User: The target is DPH-type MB domain-containing protein.

Target sequence: MAVLEVECPICGEVLELTDADRADLQLGDVIICDSCNAEMEVTRNEGEDFDLELLGILTVCPNCSEEFDVTEEMISESSIVQCPHCTAHIELEFEDA

Starting antibody Fv, with heavy (HC) and light (LC) chains each numbered sequentially: VH: QVQLVQSGAEVKKPGSSVKVSCKASGGTSSYNAFSWVRQAPGQGLEWMGWIDTSDGDTNYAQKFQGRVIITADESSNTAYMELNSLKSEDTAVYYCAKFAERIYRPGFIILKRFADIWGQGTMVTVSS VL: DIVLTQTPLSLPVSLGDQASISCRSSQSLLDSNGNNLLHWYLQKPGQSPKLLIYKASKLASGVPDRFSGSGSGTDFTLKISRVEAEDLGVYFCSQSTEDNRFTFGAGTKLELK

The two are predicted to dock like this:
Amino acid sequence: MAVLEVECPICGEVLELTDADRADLQLGDVIICDSCNAEMEVTRNEGEDFDLELLGILTVCPNCSEEFDVTEEMISESSIVQCPHCTAHIELEFEDA
Amino acid sequence: QVQLVQSGAEVKKPGSSVKVSCKASGGTSSYNAFSWVRQAPGQGLEWMGWIDTSDGDTNYAQKFQGRVIITADESSNTAYMELNSLKSEDTAVYYCAKFAERIYRPGFIILKRFADIWGQGTMVTVSS
Amino acid sequence: DIVLTQTPLSLPVSLGDQASISCRSSQSLLDSNGNNLLHWYLQKPGQSPKLLIYKASKLASGVPDRFSGSGSGTDFTLKISRVEAEDLGVYFCSQSTEDNRFTFGAGTKLELK
């Protein structure tokens, strides 16, 4: 079985998609990287073309336990973000700080 | 690619039961989650319920609670929908479909959030 | 259960007409990321439903750009800018919340006058 190698845009981990994986994927399905929790939406899956769009880094709010994506725009402004569910302010921890 | 193949059409009398099968084959996705949806002639789609085949957990629409039993046989990759106490208004095409599920892969997870894979449908006719 | 109410239930058109179909939800369909978990399907006679629009406004693969979706929260609209013969059929809205429940609107039949 041939595999398609897709590099995680956040951590660089190589994600190996088999032909069967790609056959099961539809536009709007989501791939979550285990290494860094990058959440990516499938935006193209046609023949040999396969595109992903980064949605953000999947984060669990410590106040309400709901999941949300931390986007690049949020990170560039501050290490503190606001949970969209409970409005709590959450301090992010960065590995390369 | 995953394919869903259903059992053939059935004609039933009121008060009896029907059991429709749905066999999943192909692809690498887990066969963990199956939904059942029906459509009466000229009518809309009705979600009936769902099963996670890995633990047998089920969830039924309230309209069908007490009349529908959804089961699975993991060894044959087959889900079943049994509808009891049939009435003429249960005449419909019954579909199986794959709904939202998490598919665990080495190094990543696939999260599916909508049905894009449907069986061919099974016509069930209830008549006296 | 989340109830989806479609209007109209029947929409007679001539080829080339613009068409507009509404779907209203009993509860907000926004997820925590601001995505609307509302999808549109077309079912042609004798066929299974096929996805047209996901997350309220995004076109599925191979769907022509005469289709568009809009709305947020509880009110959603599907539009066809110029109806073609292959667009005839029954349109369903559907929702996919995180609790693995999936519900549908009653459908809107797009048919020739």
């Amino acid at each position: 079985m041939a595999v398609l190698e897709v590099e995680c845009p956040i951590c660089g981990e190589v994600l190996e998609l088999t032909d069967a994986d790609r056959a099961d994927l539809q536009l709007g399905d989501v791939i979550i990287c285990d290494s860094c929790n990058a959440e990516m939406e499938v935006t193209r899956n046609e023949g040999e073309d396969f595109d992903l769009e980064l949605l953000g880094i999947l984060t669990v709010c410590p106040n309400c336990s709901e999941e949300f994506d931390v986007t690049e725009e949020m990170i560039s402004e501050s290490s503190i973000v606001q949970c969209p569910h409970c409005t709590a302010h959450i301090e992010l921890e960065f590995e390369d700080a | 690619q995953v394919q869903l193949v259903q059992s053939g059409a059935e004609v039933k009398k009121p008060g009896s039961s029907v059991k429709v099968s749905c066999k999943a084959s192909g692809g690498t996705s887990s066969y963990n989650a199956f939904s059942w949806v029906r459509q009466a002639p000229g009518q809309g789609l009705e979600w009936m319920g769902w099963i996670d085949t890995s633990d047998g957990d089920t969830n039924y629409a309230q309209k069908f609670q007490g009349r529908v039993i959804i089961t699975a046989d993991e060894s044959s990759n087959t889900a079943y929908m049994e509808l009891n106490s049939l009435k003429s208004e249960d005449t419909a095409v019954y579909y199986c479909a794959k709904f939202a599920e998490r598919i665990y892969r080495p190094g990543f997870i696939i999260l599916k959030r909508f049905a894009d894979i449907w069986g061919q449908g099974t016509m069930v006719t209830v008549s006296s | 259960d989340i109830v989806l109410t479609q209007t109209p239930l029947s929409l007679p058109v001539s080829l080339g007409d613009q068409a507009s179909i509404s779907c209203r939800s009993s509860q907000s369909l926004l997820d925590s990321n601001g995505n609307n978990l509302l999808h549109w399907y077309l079912q042609k006679p004798g066929q299974s439903p096929k996805l047209l629009i996901y997350k309220a406004s995004k076109l599925a693969s191979g769907v022509p750009d005469r289709f568009s979706g809009s709305g947020s929260g509880t009110d959603f609209t599907l539009k066809i800018s110029r109806v073609e013969a292959e667009d005839l059929g029954v349109y369903f809205c559907s929702q996919s919340t995180e609790d693995n429940r999936f519900t549908f609107g009653a459908g809107t039949k797009l048919e020739l006058k």

All structures and outcomes here come from computed predictions of the interface, not from measurements.

What does LC Y54->A do?

Expert: The modelled interface deteriorates. This framework tyrosine lies against target L27 and G28 and hydrogen-bonds to target E41, while alanine makes no lasting contact. The LC K55 salt bridge to E41 also goes, as do HC F114's packing on target G28 and LC N33's hydrogen bond to target D69. The ring probably helps seat its neighbours, and the starting design remains the baseline.

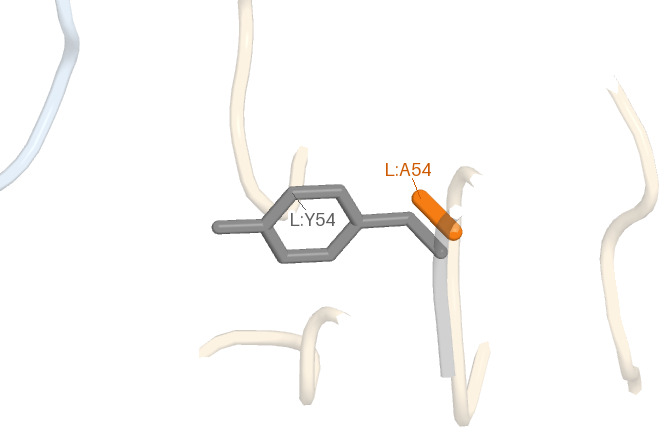
LC Y54->A with the old binder laid onto the new pose, the old side chain gray, the new one orange, and no target residue (blue in these close-ups) near enough to draw. In every panel, a dashed line is a polar contact in that particular model; the text goes by what most predictions agree on, which may be fewer bonds.

User: How about HC R113->P, in CDR-H3?

Expert: This candidate is predicted to bind better and becomes the baseline. Arginine only grazes target D29, proline only grazes target G28 and D29, and HC F114 loses its packing on G28. Contacts therefore don't explain the gain. Proline restricts the backbone, so it may favor the loop shape that fits the target.

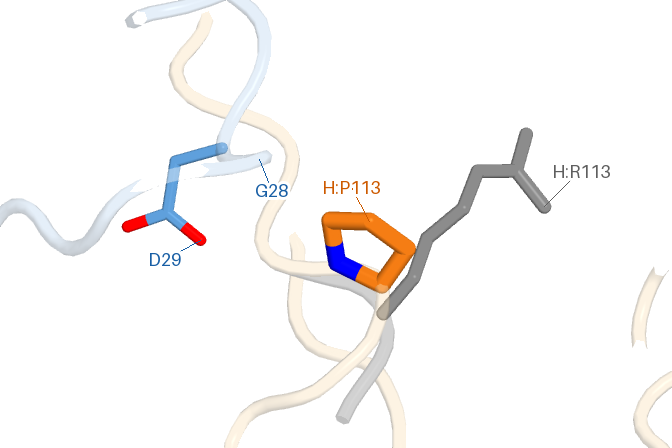
HC R113->P beside target G28 and D29.

User: What happens with HC P113->L?

Expert: Leucine is predicted to impair binding, so proline stays. The light touch on target G28 and D29 disappears, and farther along the loop HC F108 loses a backbone hydrogen bond to target D34. That fits the idea that position 113 acts through loop shape.

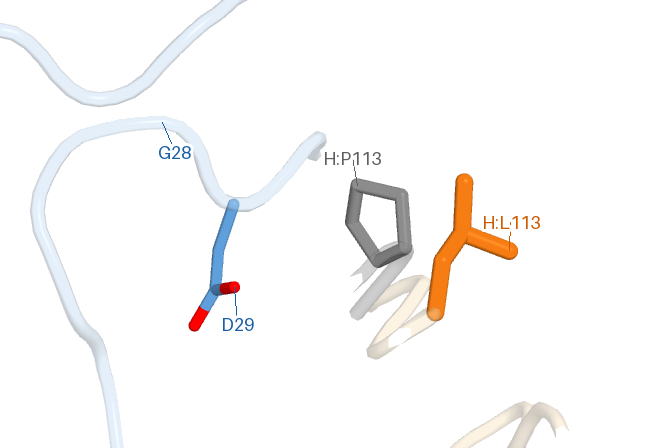
HC P113->L with target G28 and D29.

User: And HC K112->R/LC K58->R together?

Expert: The pair is expected to give a weaker binder and is dropped. HC R112 keeps lysine's hydrogen bond to the target D24 backbone and its salt bridge to D29, and adds packing on Q26. In CDR-L2, R58 keeps the salt bridge to target E41 and also reaches E53. These added contacts don't account for the decline, and this candidate alone can't show which mutation causes it.

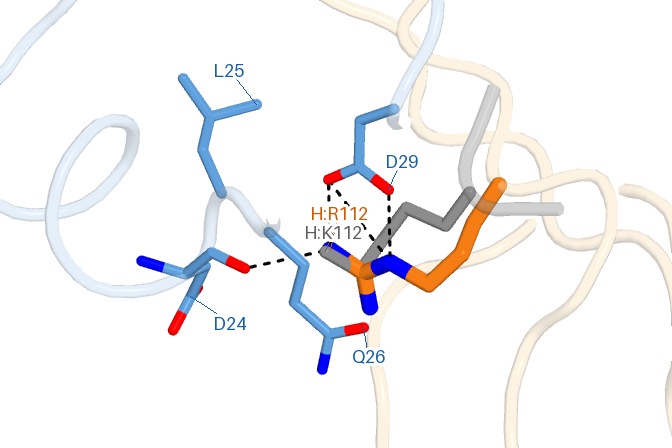
HC K112->R with target D24, L25, Q26 and D29.

User: What does HC F108->D do?

Expert: By the model, it is far less likely to bind, and no reliable pose emerges. In the baseline, this CDR-H3 phenylalanine rests on target L15, E16, L17 and I31, a mostly hydrophobic patch of strand residues. Aspartate is small, charged and costly to bury, and an acidic target probably repels it too. Phenylalanine stays.

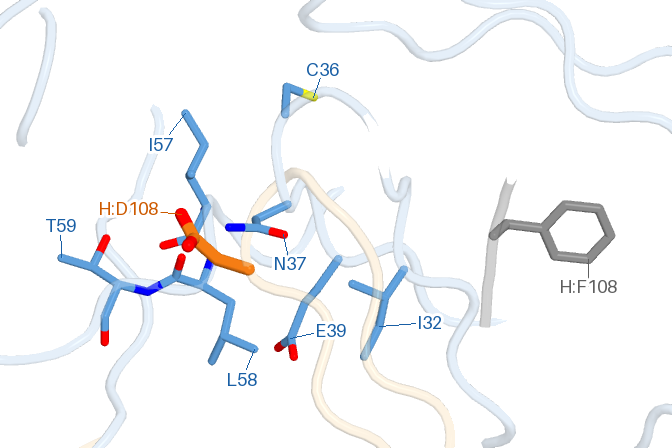
HC F108->D laid onto the baseline's pose, with target I32, C36, N37, E39, I57, L58 and T59.

User: How does HC G107->E/HC K112->N fare?

Expert: The modelled interface deteriorates sharply, and both mutations are discarded. In the baseline, HC G107 pairs backbone to backbone with target D34, while HC K112 engages target D24 and D29. The candidate has no dependable pose to compare. Adding a negative charge and removing a positive one plausibly clashes with this acidic surface, though the two effects can't be separated.

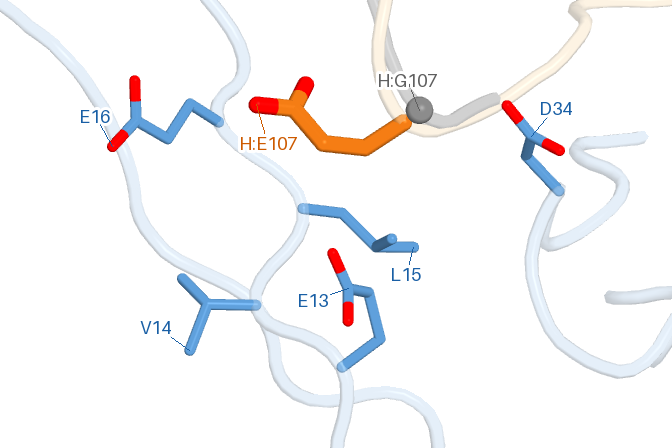
HC G107->E with target E13, V14, L15, E16 and D34.

User: What about HC I110->L?

Expert: It is predicted to bind worse, so isoleucine is kept. Isoleucine sits against target D21 and L25, whereas leucine contacts L25 and I31. The backbone hydrogen bond from HC F108 to target D34 is also lost. This part of CDR-H3 runs along a target strand, and isoleucine's branching near the backbone may suit that extended shape better.

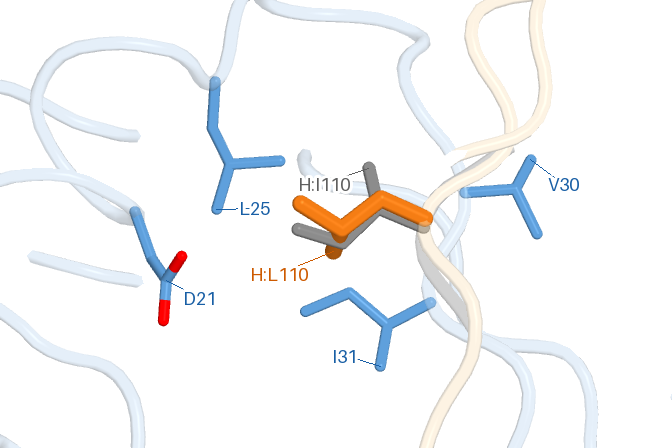
HC I110->L among target D21, L25, V30 and I31.

User: What comes of HC P113->Y?

Expert: The model makes this candidate less likely to bind, and the baseline stands. Tyrosine packs on target V30, where proline just brushes G28 and D29. HC L111, F114 and D116 also gain packing on target I32, G28 and Q26, respectively. The contacts don't explain the outcome, but proline's backbone constraint may be worth more than the extra packing.

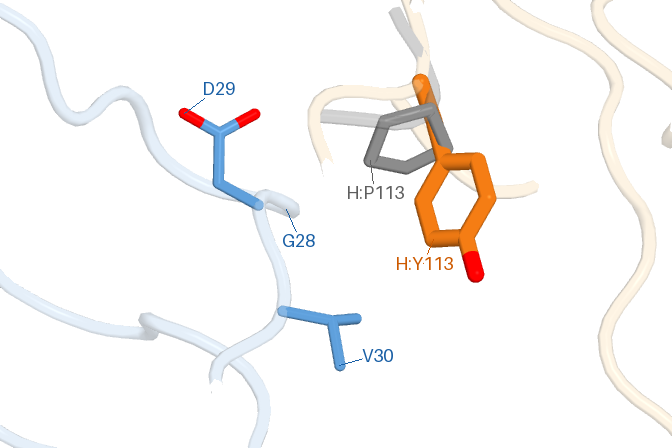
HC P113->Y with target G28, D29 and V30.

User: And HC G107->P?

Expert: Predicted binding is essentially unchanged, so the baseline keeps glycine. Proline preserves the backbone hydrogen bond to target D34 and adds packing on E13. HC F108 trades target E16 and L17 for C8, E13 and V14, while HC R105 stops packing on target D21. The gains and losses seem to cancel, and glycine's flexibility appears dispensable here.

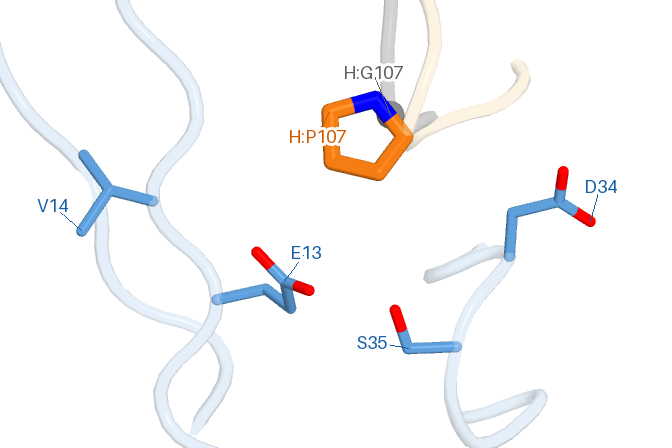
HC G107->P with target E13, V14, D34 and S35.

User: What does HC K112->R do by itself?

Expert: Alone, it is predicted to impair binding, so lysine stays. Arginine again holds the target D24 backbone and D29 while adding packing on Q26, and HC T28 now touches target A20. No lost contact explains the result. Since the charge is the same, lysine's smaller tip may simply fit this site better.

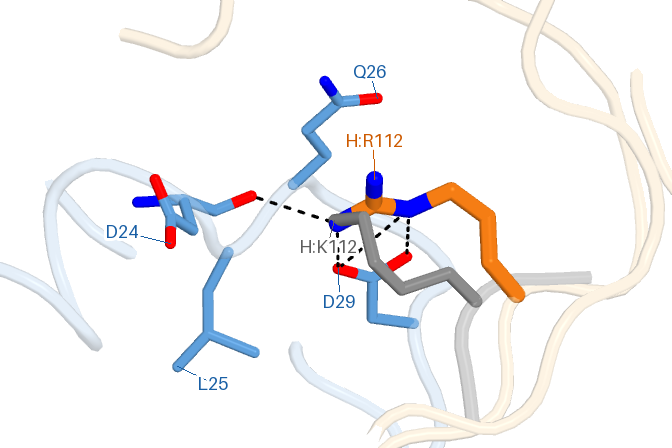
HC K112->R alone, with target D24, L25, Q26 and D29.

User: How about HC P113->F?

Expert: A weaker binder is expected, and the mutation is set aside. Phenylalanine gives up proline's slight contact with target G28 and D29 without finding a stable partner. As with leucine, HC F108 loses its backbone hydrogen bond to target D34. Proline now outperforms arginine, leucine, tyrosine and phenylalanine, which points to backbone geometry as its advantage.

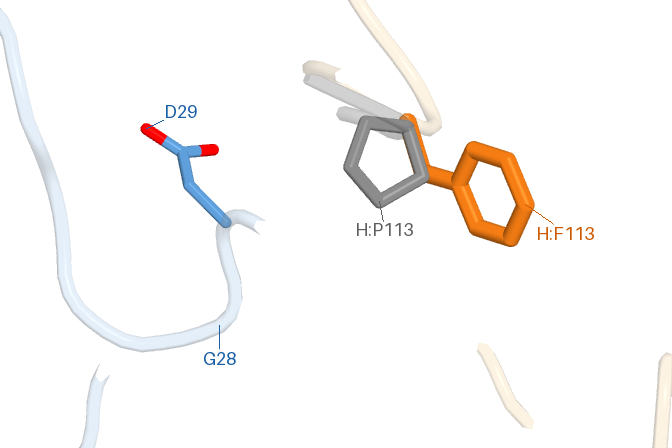
HC P113->F next to target G28 and D29.

User: What happens with HC L111->E?

Expert: The modelled interface deteriorates, so leucine remains. Glutamate keeps the backbone pairing with target V30, but its side chain packs on I32 instead of V30, and the pose shifts. HC P113 gains packing on target D29, while the HC F108 hydrogen bond to target D34, the LC N33 hydrogen bond to target D69 and the LC K58 salt bridge to target E41 all disappear. A carboxylate probably sits poorly against this hydrophobic strand face.

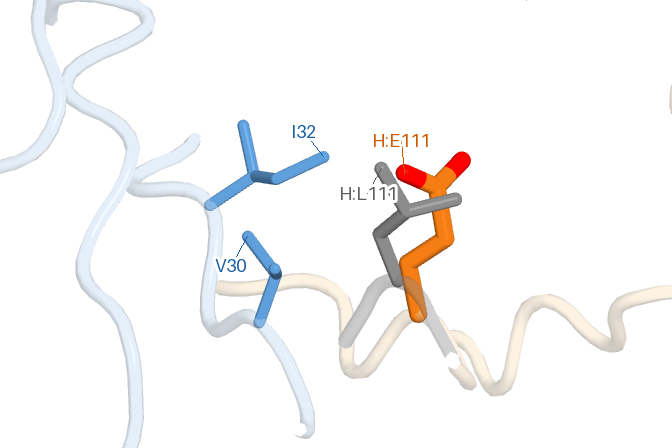
HC L111->E with target V30 and I32.

User: What about HC F108->L/HC K112->R?

Expert: This candidate is predicted to bind worse and is not carried forward. HC L108 still covers target L15, L17 and I31, but lacks phenylalanine's contact with E16 and the backbone hydrogen bond to D34. HC R112 keeps lysine's contacts and adds packing on target Q26 and a salt bridge to D24, while HC P113 gains target V30. Arginine is already unfavorable alone, so leucine's share of the decline is unknown.

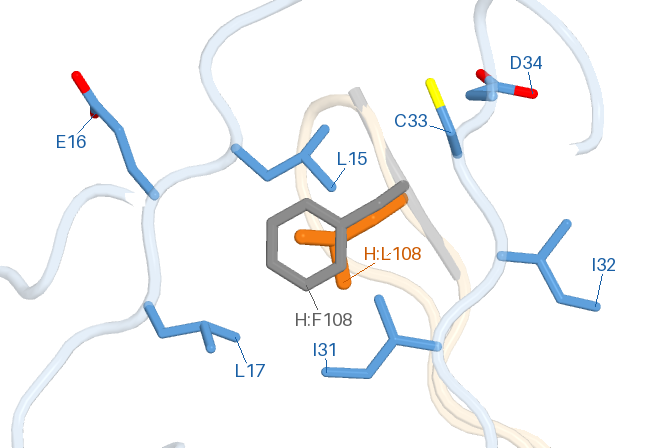
HC F108->L with target L15, E16, L17, I31, I32, C33 and D34.

User: How does HC D116->P/LC L59->R fare?

Expert: The modelled interface improves, and both mutations enter the baseline. Position 116 in CDR-H3 has no consistent target contact as aspartate or proline, and position 59 in CDR-L2 only skims target L27 as leucine or arginine. LC N33 even loses its hydrogen bond to target D69, so direct contacts offer no explanation. A more positive binder may suit the acidic target, or proline may steady the loop's base, but neither mutation can be credited separately.

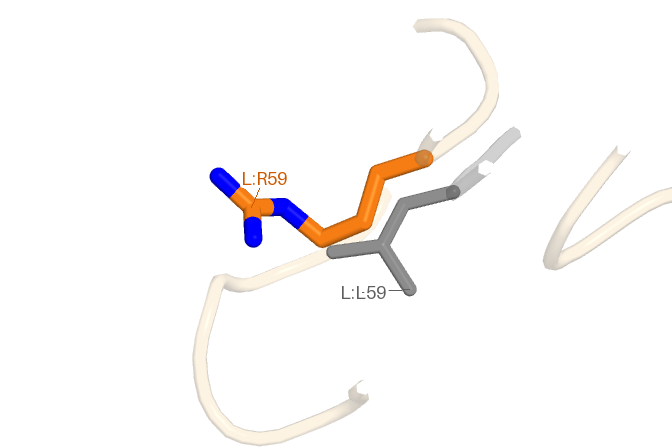
LC L59->R, with no target residue near enough to draw.

User: And HC G107->Q/LC S61->K?

Expert: It is expected to be a much weaker binder, so the baseline holds. HC Q107 keeps the backbone pairing with target D34, packs on L15, and hydrogen-bonds to E13 and the backbones of V14 and E16. In CDR-L2, K61 still packs on target Q26 but lacks serine's hydrogen bond to the L27 backbone.

LC Y54 switches its backbone partner from target G28 to L27, HC F108 loses target E16, and HC K112 loses its salt bridge to target D24. These disturbances may outweigh the new hydrogen bonds, though either mutation could be responsible.

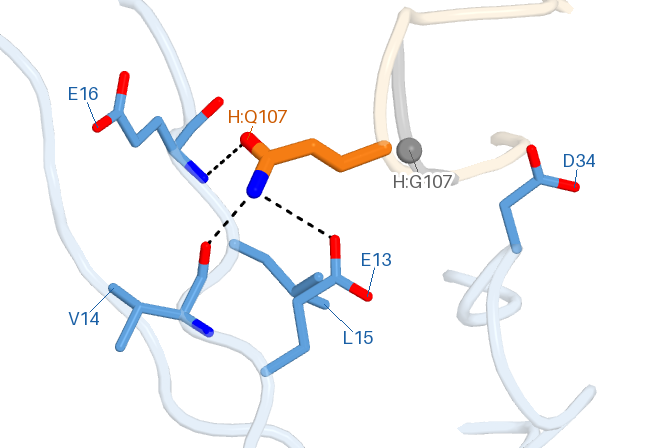
HC G107->Q with target E13, V14, L15, E16 and D34.

User: Which design is best overall?

Expert: The one carrying HC R113->P/HC D116->P/LC L59->R. It is predicted to bind far better than the starting design, with moderate confidence in the modelled interface.

Its sequence: VH: QVQLVQSGAEVKKPGSSVKVSCKASGGTSSYNAFSWVRQAPGQGLEWMGWIDTSDGDTNYAQKFQGRVIITADESSNTAYMELNSLKSEDTAVYYCAKFAERIYRPGFIILKPFAPIWGQGTMVTVSS VL: DIVLTQTPLSLPVSLGDQASISCRSSQSLLDSNGNNLLHWYLQKPGQSPKLLIYKASKRASGVPDRFSGSGSGTDFTLKISRVEAEDLGVYFCSQSTEDNRFTFGAGTKLELK

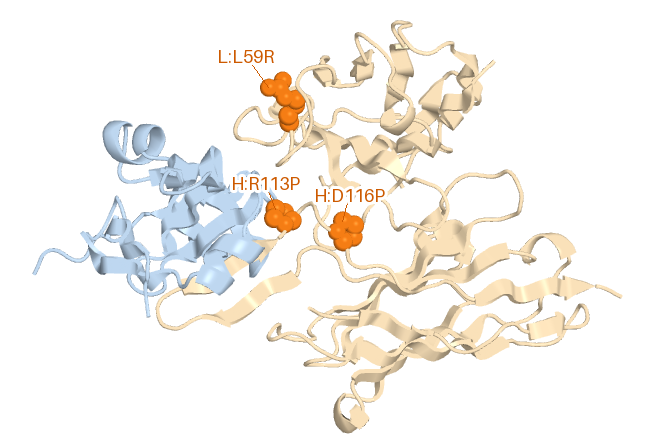
The whole final complex, with the target pale blue, the binder pale orange and the side chains that differ from the start as orange spheres.

User: What does this target want from a binder?

Expert: The predictions favor an extended CDR-H3 in which HC G107, I109 and L111 pair backbone to backbone with target D34, I32 and V30. Its hydrophobic residues are best kept: HC F108 over target L15, L17 and I31, HC I110 against target L25, and HC L111 along the strand. Proline is preferred at HC 113, probably for loop shape, and tolerated at HC 107.

Around that core, positive side chains meet the target's acids. HC K112 pairs with D24 and D29, HC R105 with D21, HC R102 with E67, and LC K55 and K58 with E41. LC Y54 supplies a ring against target L27 and G28 and a hydroxyl for E41, while LC S61 hydrogen-bonds to the L27 backbone. HC P116 and LC R59 are favored as a pair.

The predictions argue against acidic residues at HC 108 or 111, leucine at HC 110, arginine at HC 112, bulky side chains at HC 113 and alanine at LC 54. They also strongly disfavor HC G107->E/HC K112->N and HC G107->Q/LC S61->K. Extra contacts alone are a poor guide to predicted binding here.